Interviewer: The target is a Bacteroidota DNA-(apurinic or apyrimidinic site) lyase, possibly just one domain: MKQNWQEHLELLMQQYANRKHPLDYKSRYQLLVLVILSAQDSDKHINELASAFFEAYPSINSLAKASAEELHQHISTVRNFGNKAGWLVKLAQQVGDDDNIPTTMSELTKLPGIGRKSANVIIRESGNEAEGVIVDLHVVRVAPRIGIATGTQPEKIEKQLMSIVPRERWNDIGMAISFMGREVCRPSHPKCDSCVMSAVCNFHNGITEEAGKTNEPSLF

The starting design is a 92-residue minibinder: QESFFESFLKDNFGSFNPSFLEKLEDLDDEDLWAALVAVAKAQKEAVEKAGIDAKEFFKRLVEAFERRIKNGENLSDVEKQMYEIYKQMASQ

Predicted structure:
Amino acid sequence: MKQNWQEHLELLMQQYANRKHPLDYKSRYQLLVLVILSAQDSDKHINELASAFFEAYPSINSLAKASAEELHQHISTVRNFGNKAGWLVKLAQQVGDDDNIPTTMSELTKLPGIGRKSANVIIRESGNEAEGVIVDLHVVRVAPRIGIATGTQPEKIEKQLMSIVPRERWNDIGMAISFMGREVCRPSHPKCDSCVMSAVCNFHNGITEEAGKTNEPSLF
Amino acid sequence: QESFFESFLKDNFGSFNPSFLEKLEDLDDEDLWAALVAVAKAQKEAVEKAGIDAKEFFKRLVEAFERRIKNGENLSDVEKQMYEIYKQMASQ
Repeated sequence: MKQNWQEHLELLMQQYANRKHPLDYKSRYQLLVLVILSAQDSDKHINELASAFFEAYPSINSLAKASAEELHQHISTVRNFGNKAGWLVKLAQQVGDDDNIPTTMSELTKLPGIGRKSANVIIRESGNEAEGVIVDLHVVRVAPRIGIATGTQPEKIEKQLMSIVPRERWNDIGMAISFMGREVCRPSHPKCDSCVMSAVCNFHNGITEEAGKTNEPSLF
Repeated sequence: QESFFESFLKDNFGSFNPSFLEKLEDLDDEDLWAALVAVAKAQKEAVEKAGIDAKEFFKRLVEAFERRIKNGENLSDVEKQMYEIYKQMASQ
């Protein structure tokens, strides 16, 4: 049963294999800043302010010297900018130098403003072996629609995706689902006729899980 | 009847056609934020050209939203994000 979508998942990952991450970073420093700024905001919107921001704060050292209030003028349109400004300054002071930016999940998630999703992005974009699957809002929408995951919690969806593909594909599966969600499996008007997963997709084939019908597993 | 959002956009930025508002509702949460930021920037430019204090303008919009919430109204997802943006603009 679940093997029906494995061949289609491989096609999906191949379709998006050459896609760059949507954030226009030019260094690990820039990536670290942009993933914090982009949380709950649009990558396109964050890219539009990136050039001016990095002209003002070209390094972690320069960012560490700023106050959170000084950052406000550069990021005032970013969602949750007050908290993000504080996180950026605190993170810059903790790391101290661009060369000290951590490379592992356990170290990255100790930094202010860096959760598991952001850490997975940083690890992937650094070319390191995956420690999880990127689960953004597109993956949260699309994976359950197809039926390859259940629930709405990113961490639960991540674990399910990690169990259905080998580790060497973890950096591929999350981003492939994300790109398909952006371009094909839209929130309101999914383009199922052009979707590589349509033949095995619960949503497209009219297979729906009833709301509130998850069996309590305590008996099973 | 026109929603608060539709009426407000017409009153403050000239004519908006219904297809623009439908496009806003079709956006995901993150793209909606970026689109509404563009709207708020246009509002700011317009009020500044008119000689109106932009911070005070956004503060009044925030107060209008807060009265609606206090009166028990449920804001749409678009209106919730507009409220968030207006609070940010008013704090600058």

How does it sit?

Designer: Binder helix 3 lies across the site, with Glu30 against target Gln40, Asp41, Ser42 and Leu137, and Trp33 against Asp41, Val78 and Arg79. Binder Asp29 and Glu84 form salt bridges with target Arg79. On the flanks, binder Asp26 meets target Ser188, and binder Gln88 rests on target Phe81. Every structure and outcome here is computed, not measured.

Interviewer: The first trial puts alanine in place of Glu30, lysine in place of Glu84 and arginine in place of Gln92. Would that give me a better binder?

Designer: No, a worse one is predicted. Ala30 loses target Gln40 and Leu137, and the terminal Arg92 loses the hydrogen bond to target Ser76. Lys84, on helix 5, replaces a salt bridge with like charge beside target Arg79, a plausible cost.

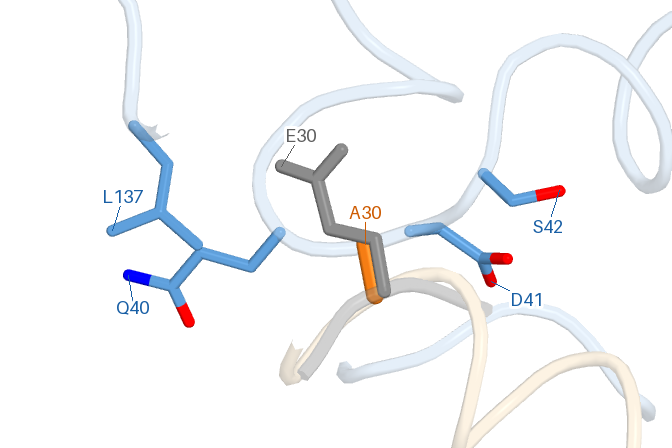
Alanine in place of Glu30 near target Gln40, Asp41, Ser42 and Leu137, with the old side chain gray, the new orange and the target blue. Here and below, any dashes link polar atoms that lie close in one sampled model; the text goes by what most predictions agree on, which may be fewer bonds.

Interviewer: What do serine in place of Asp28 and glycine in place of Asp31 do to affinity?

Designer: They lower predicted affinity sharply, leaving no reliable binding mode. Loop residue Asp28 lies against target Leu137 and His138, while Asp31 only grazes target Ser42. Losing that loop contact, or loosening helix 3 with glycine, could be responsible.

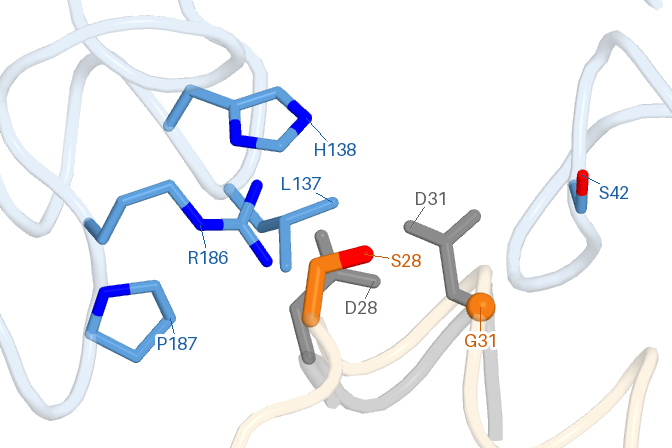
Serine in place of Asp28 and glycine in place of Asp31, overlaid on the earlier pose near target Ser42, Leu137 and His138.

Interviewer: True or false: tryptophan in place of Asp29, with tyrosine in place of Glu84, would outperform the starting design.

Designer: False, it is expected to underperform badly. Both acids that pair with target Arg79 become neutral aromatics, and no dependable pose emerges. That arginine probably needs a negative partner.

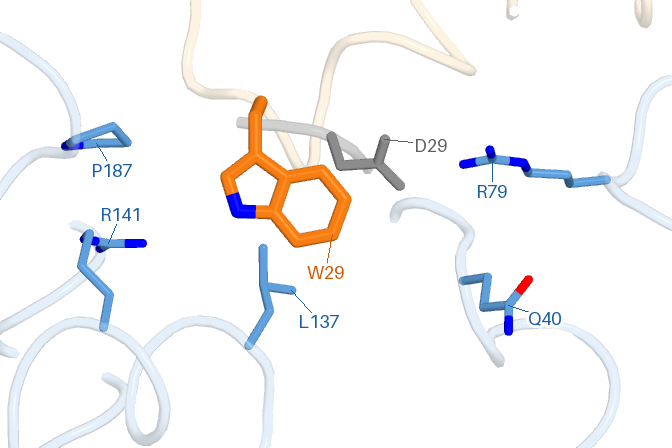
Tryptophan in place of Asp29, overlaid on the earlier pose near target Arg79, Leu137 and Arg141.

Interviewer: Would lysine in place of Asp26, with aspartate in place of Glu30, be a gain or a loss?

Designer: A large predicted loss, with the placement uncertain. Asp26, on helix 2, hydrogen-bonds to target Ser188, and lysine brings positive charge toward a loop carrying target Arg186. Aspartate also shortens the reach of position 30, so either could be at fault.

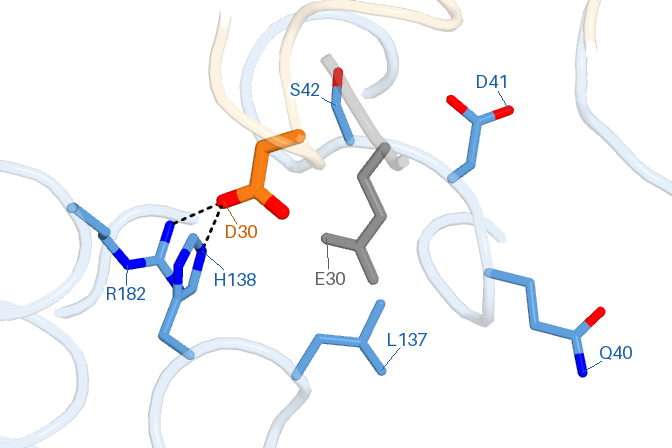
Aspartate in place of Glu30 near target Gln40, Asp41, Ser42 and Leu137.

Interviewer: Should I worry that glycine in place of Glu30 and asparagine in place of Gln88 might wreck binding?

Designer: No, they should enhance predicted binding, and this becomes the current lead. Gly30 only brushes its old neighbours. Asn88, on helix 5, keeps target Phe81 but gives up glutamine's hydrogen bonds to the target backbone, and the Glu84 salt bridge goes too. However, binder Asp28 and Asp31 gain hydrogen bonds to target His138 and Ser42, respectively. Perhaps less bulk lets helix 3 settle differently.

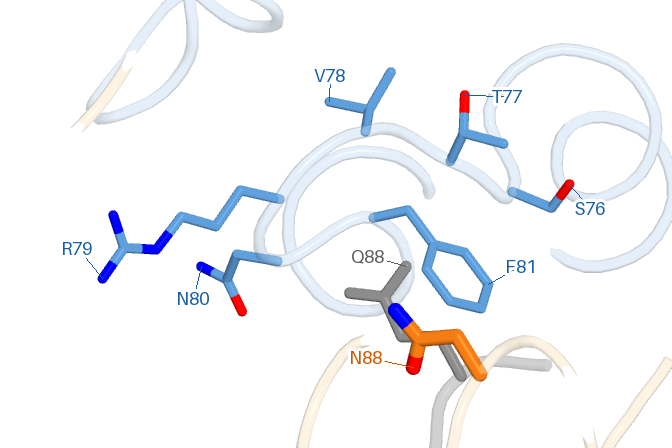
Asparagine in place of Gln88 near target Ser76, Val78, Asn80 and Phe81.

Interviewer: True or false: glutamine in place of Phe13, glycine in place of Ala34 and aspartate in place of Glu79 would boost affinity.

Designer: True, predicted affinity rises, and all three join the current lead. Binder positions 13 and 79, on helices 1 and 5, make no lasting target contact. Gly34 gives up alanine's packing on target His45, which binder Val37 now meets. Binder Gly30 gains a backbone-to-backbone hydrogen bond with target Ser42 as Asp31 loses its bond there. I suspect a closer helix 3, though no mutation is isolated.

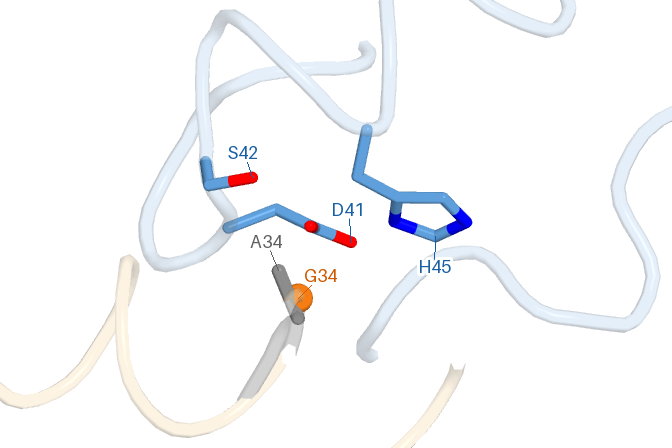
Glycine in place of Ala34 near target Asp41, Ser42 and His45.

Interviewer: Would leucine in place of Phe16, lysine in place of Glu22 and glutamate in place of Lys23 give me a better binder?

Designer: No, an equivalent one is predicted, so the lead stays. These loop and helix 2 positions are off the interface. Binder Asp26 stops leaning on target His189, apparently harmlessly.

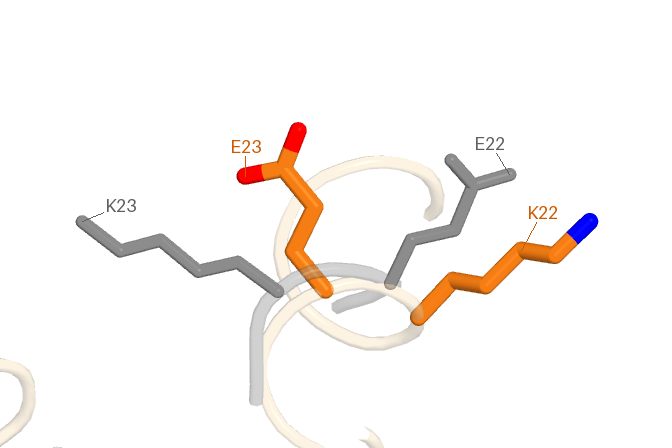
Lysine in place of Glu22 and glutamate in place of Lys23, with no target residue close enough to draw.

Interviewer: What do aspartate in place of Glu25, glutamate in place of Lys41 and phenylalanine in place of Gln81 do to affinity?

Designer: They lower it greatly in the prediction. Asp25, on helix 2, keeps its backbone's bond to target Ser188. Binder Glu41, on helix 3, trades a faint contact with target Thr77 for like charge near target Glu48. Binder Phe81, on helix 5, presses on target Arg79, whose salt bridge with Asp29 disappears. Both repulsion and that lost bridge may contribute.

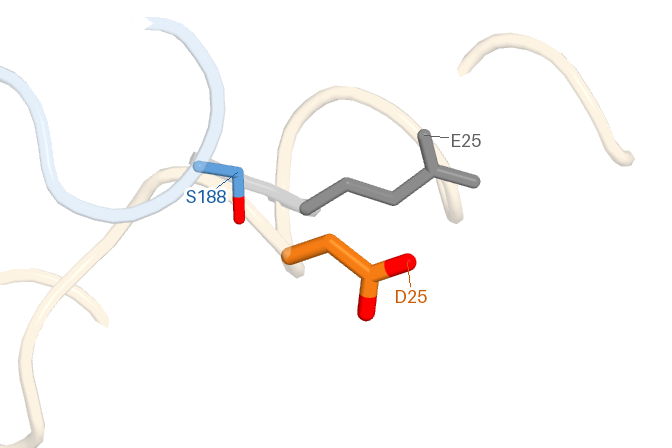
Aspartate in place of Glu25 beside target Ser188.

Interviewer: True or false: glycine in place of Asp26, alanine in place of Gln81 and glutamate in place of Asn88 would outperform the current lead.

Designer: False, it is predicted to fall far short. In the lead, Asp26 forms a salt bridge with target Arg186 and hydrogen-bonds to the backbone of Ser188 and His189. Glycine loses that network. Ala81 drops only a marginal contact, but Glu88 loses the lead's bond to target Ser76, and binder Trp33 loses its bond to target Asp41. Several anchors seem to weaken together.

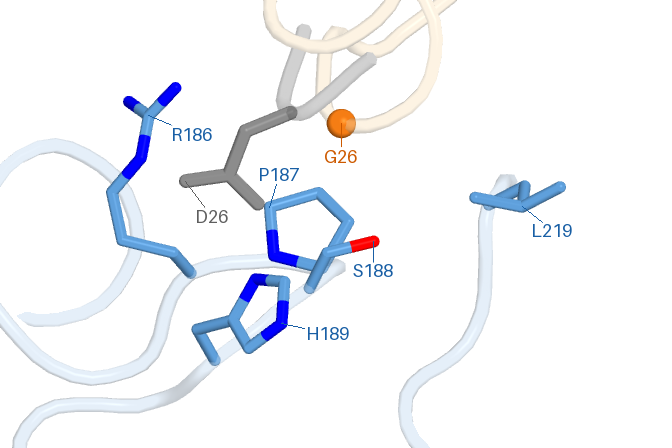
Glycine in place of Asp26 near target Arg186, Ser188 and His189.

Interviewer: Would phenylalanine in place of Leu24, glycine in place of Asp26 and glutamate in place of Gly30 be a gain or a loss?

Designer: A predicted loss. Position 24, on helix 2, stays clear of the target. Gly26 keeps only a backbone bond to target Arg186. Glu30 packs against target Gln40, Asp41 and Leu137 again but forfeits the backbone bond to Ser42. Added packing apparently cannot repay the lost polar contacts.

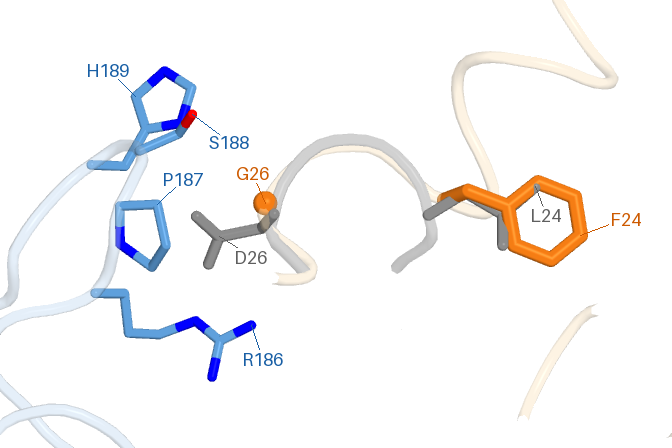
Glycine in place of Asp26 and phenylalanine in place of Leu24, with target Arg186, Ser188 and His189.

Interviewer: Should I worry about alanine in place of Ser15 and methionine in place of Leu61?

Designer: No, they seem to leave predicted binding alone, and neither is kept. Neither the loop position nor the helix 4 position engages the target. Binder Asp26 again slips off target His189 without evident cost.

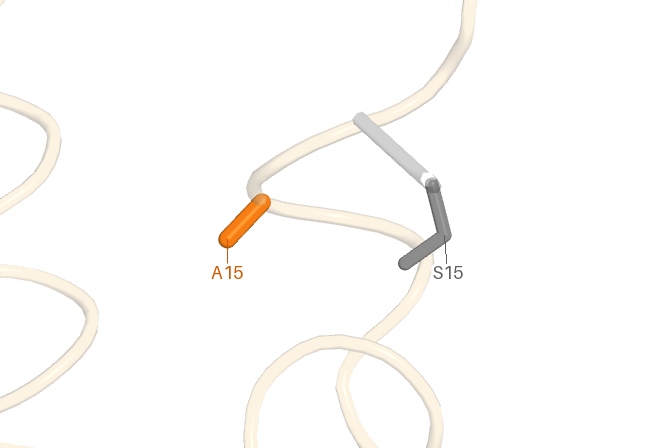
Alanine in place of Ser15, with the old binder overlaid on the new pose and no target residue nearby.

Interviewer: True or false: arginine in place of Gly30 and tryptophan in place of Gln81 would boost affinity.

Designer: False, computed affinity drops steeply, and no credible pose remains. Arginine probably crowds the spot where Gly30 meets the backbone of target Ser42. Tryptophan may also disturb target Arg79, which Gln81 only skims.

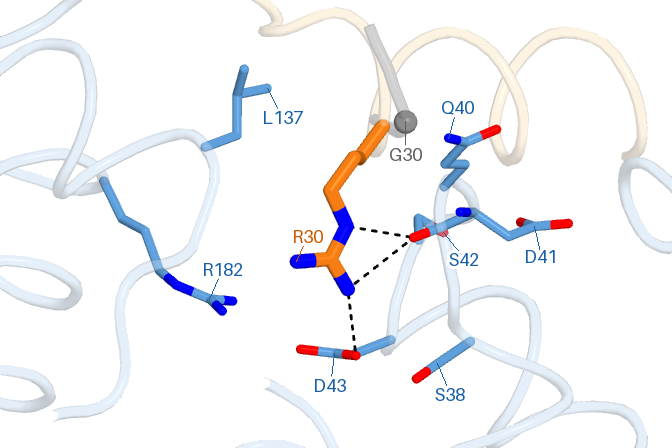
Arginine in place of Gly30 near target Gln40, Asp41, Ser42 and Leu137.

Interviewer: Would isoleucine in place of Gly34, glutamine in place of Lys41 and glutamine in place of Asn88 give me a better binder?

Designer: No, a much worse one is predicted. Ile34 packs on target His45, Gln41 still only grazes target Thr77, and Gln88 adds a bond to the backbone of target Asn80. The Glu84 salt bridge even returns. But Gly30 loses its bond to target Ser42, and Asp26 loses target His189. Isoleucine may prop helix 3 away from the target.

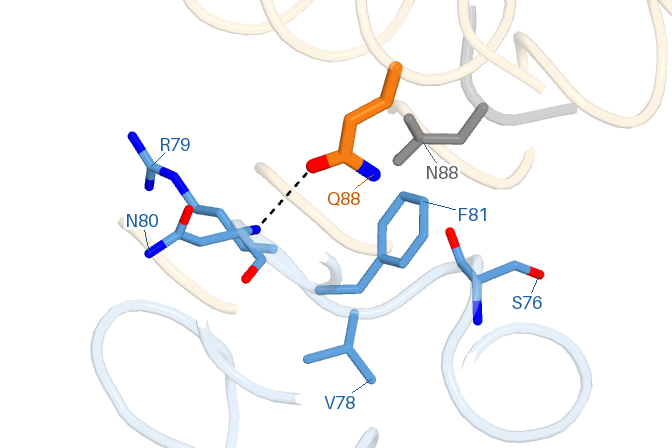
Glutamine in place of Asn88 near target Ser76, Asn80 and Phe81.

Interviewer: What do lysine in place of Glu22 and glutamine in place of Lys41 do to affinity?

Designer: Nothing meaningful; predicted affinity holds steady and the lead stands. Position 22 remains off the interface, and Gln41 skims target Thr77 as lysine does. That suggests the previous trial's loss comes from position 34 or 88.

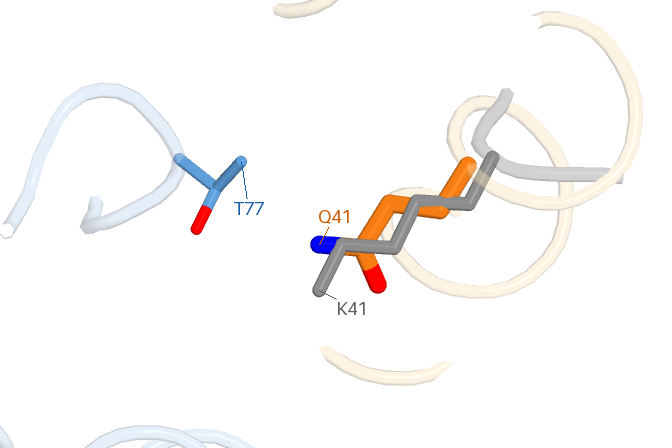
Glutamine in place of Lys41 beside target Thr77.

Interviewer: True or false: tyrosine in place of Asp28, glutamate in place of Asp29 and arginine in place of Asn88 would outperform the current lead.

Designer: False, it is expected to do far worse, with no trustworthy pose. The mutations alter the partners of target His138, Arg79 and Ser76 at once. Larger side chains may not fit, but the contacts cannot single out a cause.

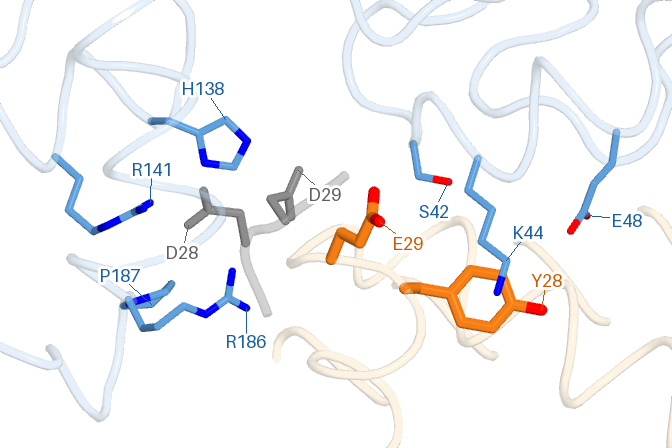
Tyrosine in place of Asp28 and glutamate in place of Asp29, overlaid on the earlier pose near target His138, Arg141 and Arg186.

Interviewer: Which design comes out best?

Designer: The one from trial six, carrying Gln13, Gly30, Gly34, Asp79 and Asn88: QESFFESFLKDNQGSFNPSFLEKLEDLDDGDLWGALVAVAKAQKEAVEKAGIDAKEFFKRLVEAFERRIKNGENLSDVDKQMYEIYKNMASQ

It is predicted to bind far better than the starting design, with a confidently modelled interface.

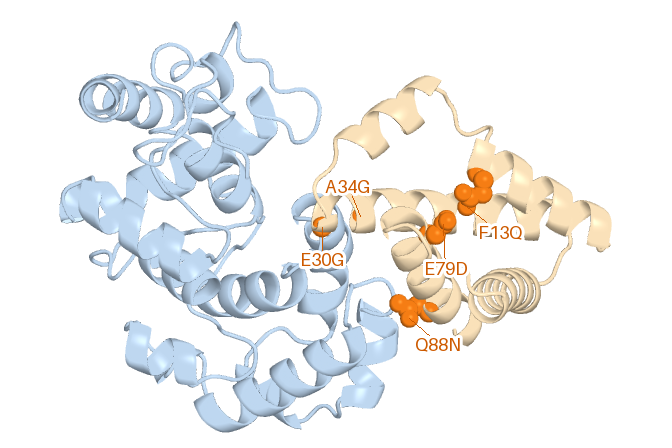
The final complex, with the target pale blue, the binder pale orange and side chains that differ from the start as orange spheres.

Interviewer: What does this target want from a binder?

Designer: The predictions favor aspartates at binder positions 26, 28 and 29, facing the target's Arg186 loop, His138 and Arg79, respectively. They favor glycine at 30 and 34, probably so helix 3 can approach target Ser42. Binder Trp33 and Val37, never varied, supply packing around target Asp41, Val78, His45 and Thr77, while the amides of binder Asn88 and Gln92 hydrogen-bond to target Ser76.

Since the mutations come in groups, the warnings are inferences: avoid bulk at binder positions 30 and 34, aromatics at 81, loss of those aspartates, and like charges beside target Arg79 or Glu48. Extra contacts alone do not ensure better predicted binding.